The target is an XRE family transcriptional regulator from Conexibacter.

Target sequence: MAEPLHRERRALAIAVRELRARRALKQEEVGEAAGLGRNYLTTLESGRTNPSFDALVRIASGLGVPLSELTRIYEERLDD

Starting antibody Fv, with heavy and light chains each numbered sequentially: VH: QVQLVQSGAEVKKPGSSVKVSCKASGYTSTNYTISWVRQAPGQGLEYLGIINMKSDGTNYNEKFKGRVTITADKSTSTAYMELSSLRSEDTAVYYCARDERIYYNNFINLEVWGQGTMVTVSS VL: DVVMTQSPLSLPVTLGQPASISCRSSQSLEDSEGISILYWFQQRPGQSPRRLIYKASNRASGVPDRFSGSGSGTDFTLKISRVEAEDVGVYYCMQSLYFPPTFGQGTKLEIK

Every structure and change in binding described here is computed, not measured.

## Variant 1: light S32R

According to the prediction, light S32R makes the binder far worse at holding the target. In CDR-L1, the serine hydrogen-bonds to target S68 and E69 and rests against R72. The arginine variant cannot be placed reliably, perhaps because a long side chain cannot reproduce those close contacts. The starting design remains the incumbent, the best so far.

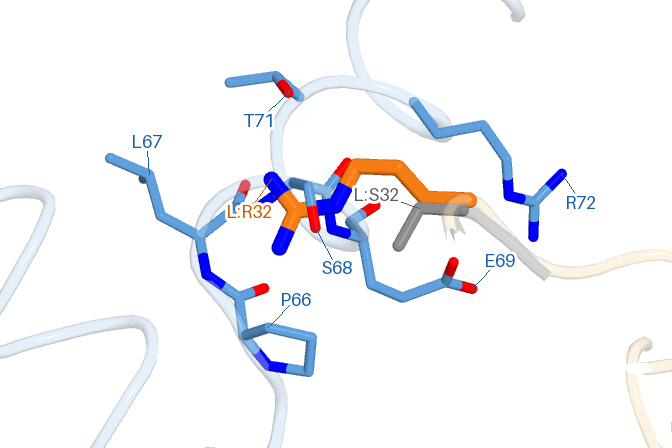
Light S32R overlaid on the earlier pose, with the old side chain gray, the new one orange and target residues, including S68, E69 and R72, blue. Only one of the repeated predictions is pictured each time, with dashes for its possible hydrogen bonds; the text follows the consensus of the predictions, so the two can differ.

## Variant 2: heavy I50Y

For heavy I50Y, the model expects binding to fall sharply. The CDR-H2 isoleucine lies against target R23, whereas tyrosine yields no trustworthy complex. Its ring may need more room than the site offers, and isoleucine stays.

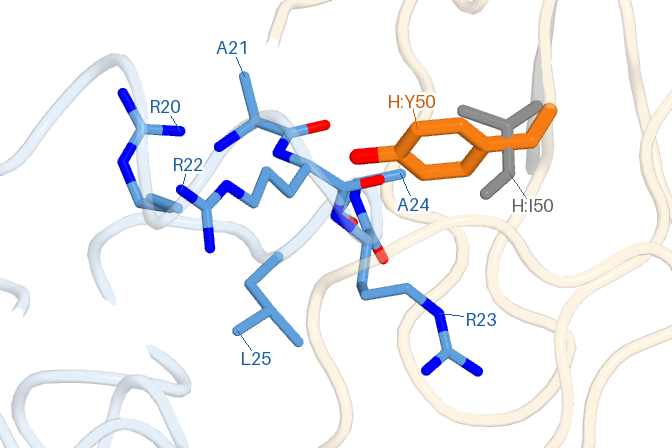
Heavy I50Y overlaid on the earlier pose, near target R23 and A24.

## Variant 3: heavy Y103S

Judged against the incumbent, heavy Y103S confers improved predicted binding. The CDR-H3 tyrosine only grazes target G64, and the serine only grazes R23, so direct contacts do not explain the gain. The substitution is carried forward.

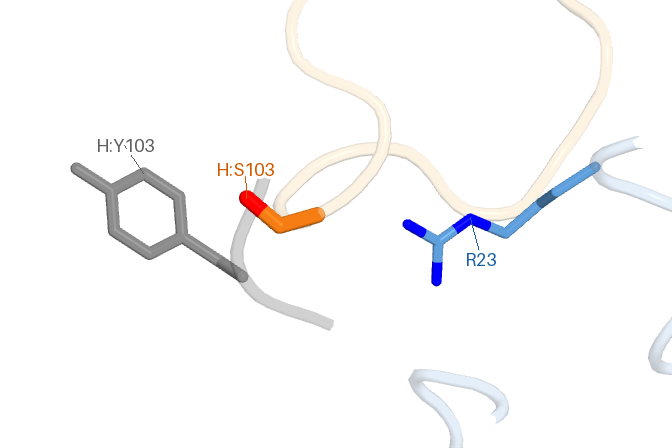
Heavy Y103S beside target R23.

## Variant 4: light D31M

In the model, light D31M appears to compromise binding severely. The aspartate brushes target E69 and R72. Methionine settles against E69, but neighboring light S32 loses its packing there and its hydrogen bond to the E69 backbone. The longer side chain may displace a more useful neighbor, and it is dropped.

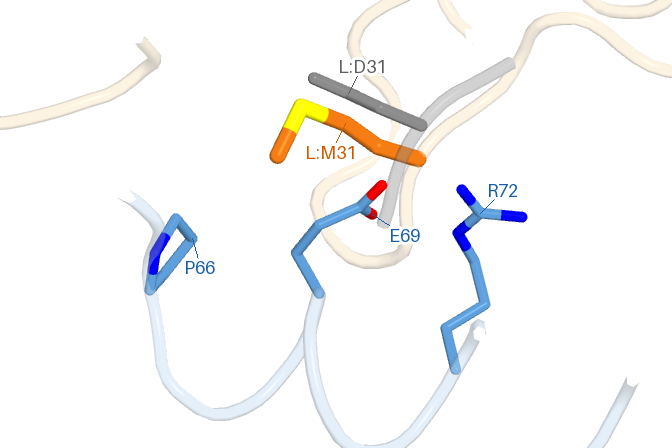
Light D31M with target P66, E69 and R72.

## Variant 5: heavy R101L and N106Q

Heavy R101L and N106Q together are predicted to make a much tighter binder. Heavy R101 has no stable target contact, while leucine lies against target R23. Heavy N106 only skims the incumbent's interface, while glutamine hydrogen-bonds to target R22 and contacts V65.

Removing a positive charge near target arginines may help, as may the longer reach of glutamine, but the effects cannot be separated. Both substitutions join the incumbent.

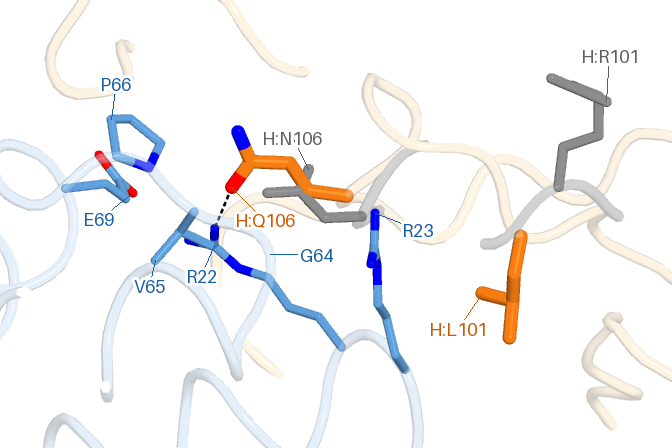
Heavy R101L and N106Q with target R22, R23 and V65.

## Variant 6: heavy L101F and light Y98F

The computed verdict on heavy L101F with light Y98F is strongly destabilizing for binding. Heavy F101 still meets target R23. Light F98, lacking the hydroxyl, loses hydrogen bonds to target R72 and E76, along with its I73 contact. In CDR-H3, heavy Y104 gains contacts while I102 and Q106 lose some. Either substitution could be responsible, and neither is kept.

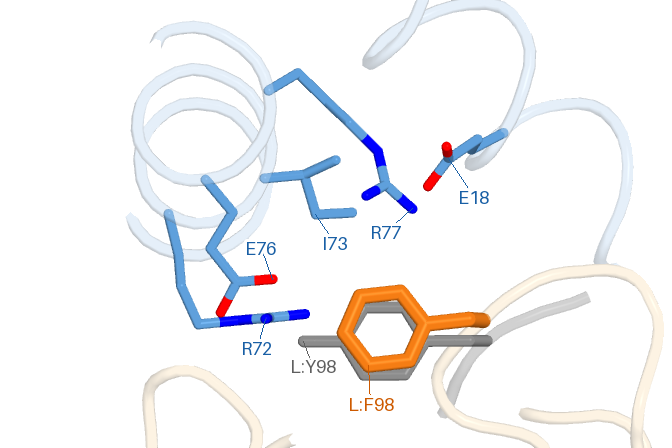
Light Y98F with target R72, I73 and E76.

## Variant 7: heavy N52Y and light S32N

The prediction is that heavy N52Y with light S32N leaves the binder far worse at holding the target. In the incumbent, heavy N52 hydrogen-bonds to the backbone of target R23 and touches A24, while light S32 bonds to target S68 and E69. No reliable pose emerges, possibly because larger side chains upset one or both polar sites. The incumbent stands.

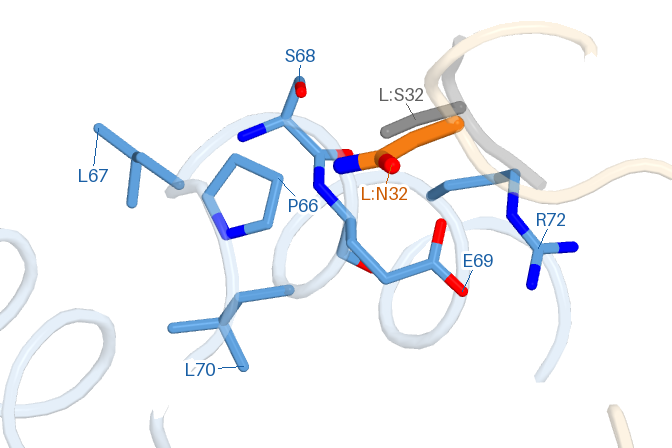
Light S32N overlaid on the earlier pose, near target S68, E69 and R72.

## Variant 8: light D31S

For light D31S, the model expects binding to rise. Serine, like aspartate, makes only glancing contact with target E69 and R72. Elsewhere, heavy S103 replaces I102 in bonding to target R23, heavy Y104 engages target G64 and V65, and heavy Q106 lets go of target R22 and V65.

Serine may relieve repulsion from target E69 without the bulk of methionine, which also removes the charge. It is carried forward.

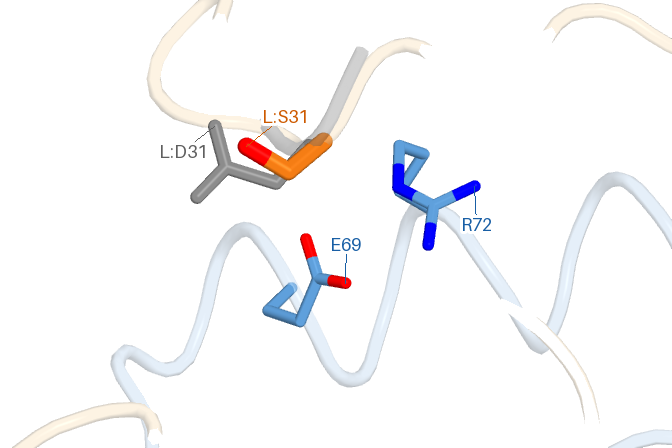
Light D31S with target E69 and R72.

## Variant 9: heavy I50L and light L97Y

Against the incumbent, heavy I50L with light L97Y confers diminished predicted binding. Heavy position 50 touches target A24 either way. Light Y97 keeps the backbone bond to target R22 and trades R72 packing for E69 and I73 contacts, including an E69 hydrogen bond. However, heavy T33, L101 and S103 lose their hold on target R23. That may outweigh the gains, which include backbone bonds from heavy I102 and light E30. The pair is set aside.

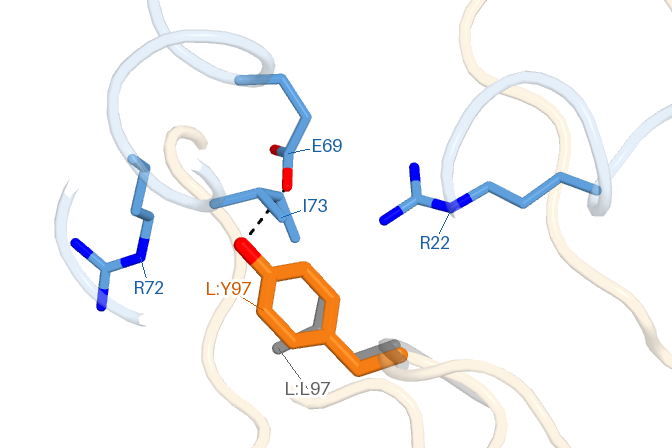
Light L97Y with target R22, E69, R72 and I73.

## Variant 10: heavy N105P and light E30L

As modelled, heavy N105P with light E30L appears to compromise binding. Heavy N105 hydrogen-bonds to target R22 and G64 and rests on P66. Proline, with neither a polar side chain nor a backbone NH, only skims this patch. Light position 30 stays at the fringe of target R72, so proline is the likelier cause, though it is not tested alone. Neither is retained.

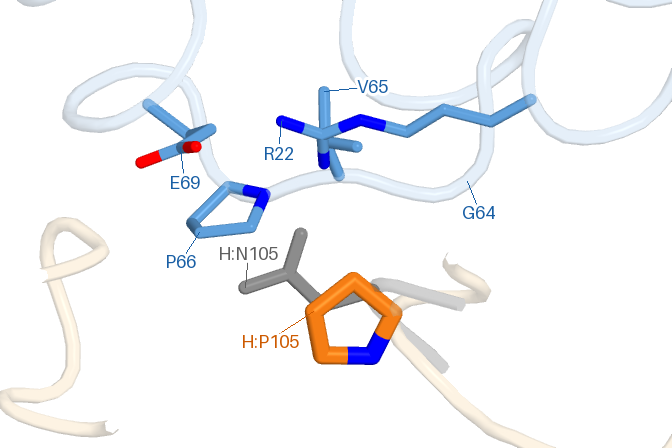
Heavy N105P with target R22, G64 and P66.

## Variant 11: heavy I50P and N59I

Heavy I50P and N59I are expected to make a tighter binder than the incumbent. Proline preserves the contact with target A24, while isoleucine extends position 59's packing from target A21 to R20. Target R17 also gains a hydrogen bond with the heavy Y60 backbone and a salt bridge to heavy E62. Nonpolar packing may seat these framework residues closer to the helix. Both substitutions are adopted, with the credit shared.

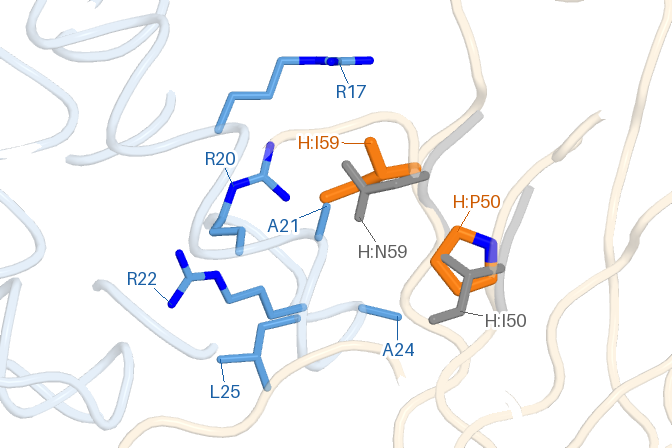
Heavy I50P and N59I with target R17, R20, A21 and A24.

## Variant 12: heavy N52P

Heavy N52P is computed to be strongly destabilizing for binding. The asparagine bonds to the target R23 backbone and touches A24, while the proline variant has no dependable pose. Proline cannot donate a hydrogen bond and may also distort CDR-H2. Asparagine stays.

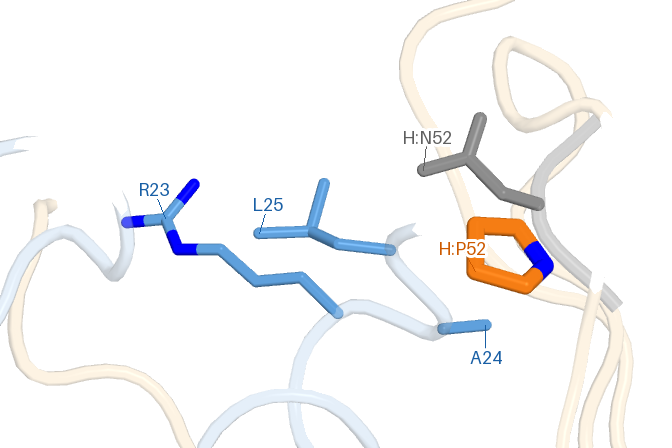
Heavy N52P overlaid on the earlier pose, near target R23, A24 and L25.

## Variant 13: heavy I59V and Y104A

According to the prediction, heavy I59V with Y104A makes the binder about as good at holding the target as before. Valine keeps the target A21 contact and exchanges R20 for R17. Alanine gives up the tyrosine's contacts with target G64, V65 and P66, and its backbone bonds to R23 in place of heavy S103. Heavy N105 also loses contacts. These changes do not readily explain the even result, and the incumbent is unchanged.

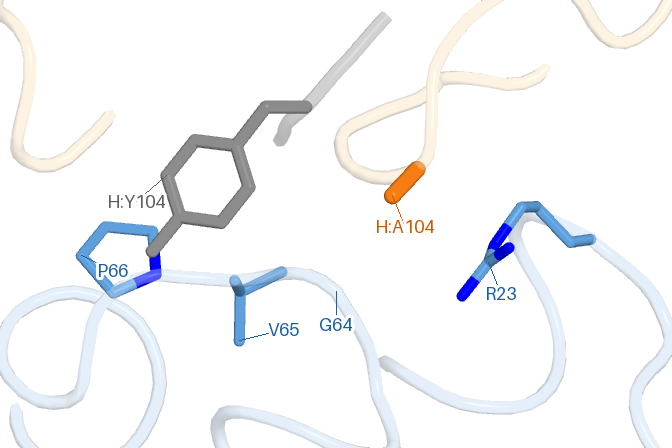
Heavy Y104A with target R23, G64, V65 and P66.

## Variant 14: light S32Y

For light S32Y, the model expects binding to fall. Tyrosine keeps the backbone bond to target E69 and reaches P66, but forfeits serine's side-chain bonds to S68 and E69. Target R72 loses contacts with light L97 and Y98 while gaining one with light E30. Added packing seems a poor exchange for well-placed hydrogen bonds, and serine stays.

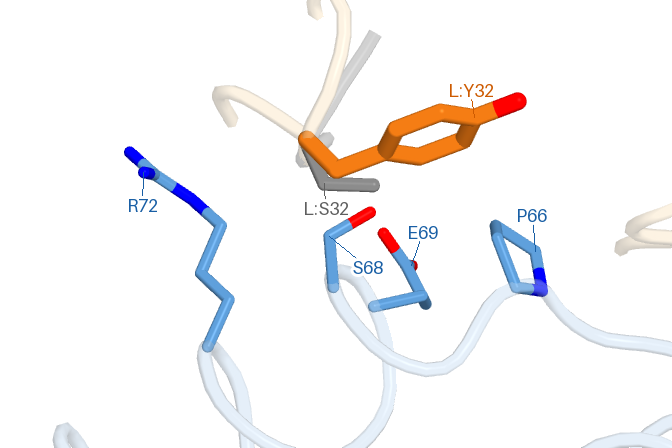
Light S32Y with target P66, S68, E69 and R72.

## Variant 15: heavy I108D

Relative to the incumbent, heavy I108D confers diminished modelled binding. Isoleucine leans on target R22, whereas aspartate forms no lasting contact despite its complementary charge. Heavy L101, Y104 and N105 each lose an interaction, though I102 gains one. This position seems to need nonpolar packing more than charge, and isoleucine is retained.

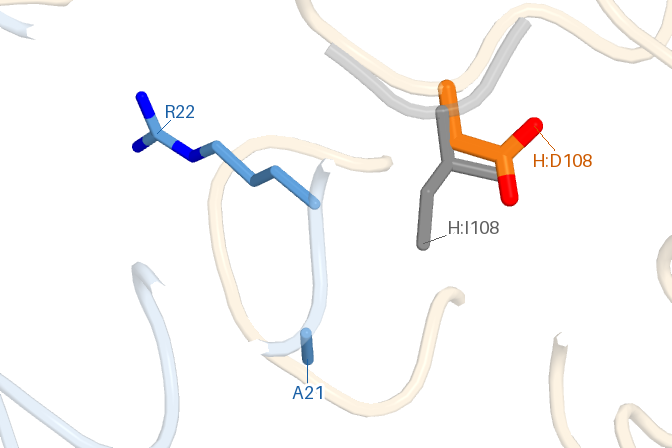
Heavy I108D with target A21 and R22.

## Variant 16: heavy G57Q

In the prediction, heavy G57Q appears to compromise binding severely. The CDR-H2 glycine lightly touches target A24 and K26, and the glutamine variant cannot be positioned with confidence. The loop may need glycine's small size or unusual backbone angles. The incumbent stands.

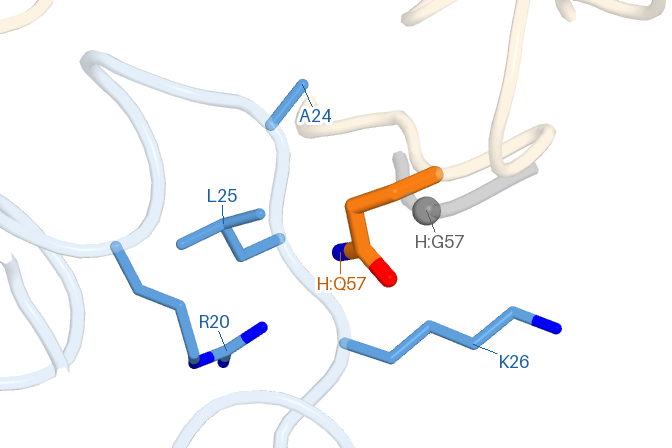
Heavy G57Q overlaid on the earlier pose, near target A24 and K26.

## The resulting design

Variant 11 is the best overall, with predicted binding far better than the start. It carries heavy I50P, N59I, R101L, Y103S and N106Q, plus light D31S.

Final sequence: VH: QVQLVQSGAEVKKPGSSVKVSCKASGYTSTNYTISWVRQAPGQGLEYLGPINMKSDGTIYNEKFKGRVTITADKSTSTAYMELSSLRSEDTAVYYCARDELISYNQFINLEVWGQGTMVTVSS VL: DVVMTQSPLSLPVTLGQPASISCRSSQSLESSEGISILYWFQQRPGQSPRRLIYKASNRASGVPDRFSGSGSGTDFTLKISRVEAEDVGVYYCMQSLYFPPTFGQGTKLEIK

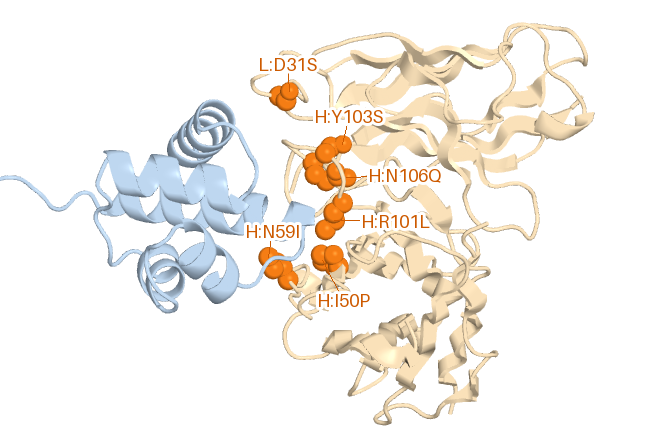
The final complex, with the target pale blue, the binder pale orange and side chains that differ from the start as orange spheres.

## What this target wants

Around target R22 and R23, the predictions favor uncharged packing from heavy T33, L101, Q106, F107 and I108, supported by hydrogen bonds from heavy N52, N105 and the S103 backbone. The heavy Y104 ring appears dispensable, at least alongside I59V.

Along target R17 to A24, they favor compact nonpolar residues at heavy 50 and 59, a salt bridge from heavy E62, and glycine at heavy 57. Against the target helix spanning S68 to E76, they favor serines at light 31 and 32, with light L97 packing and light Y98 offering its hydroxyl.

The predictions argue against bulky residues at heavy 50 or light 31 and 32, against aspartate at heavy 108, and against proline in place of the hydrogen-bonding asparagine at heavy 52 and probably 105.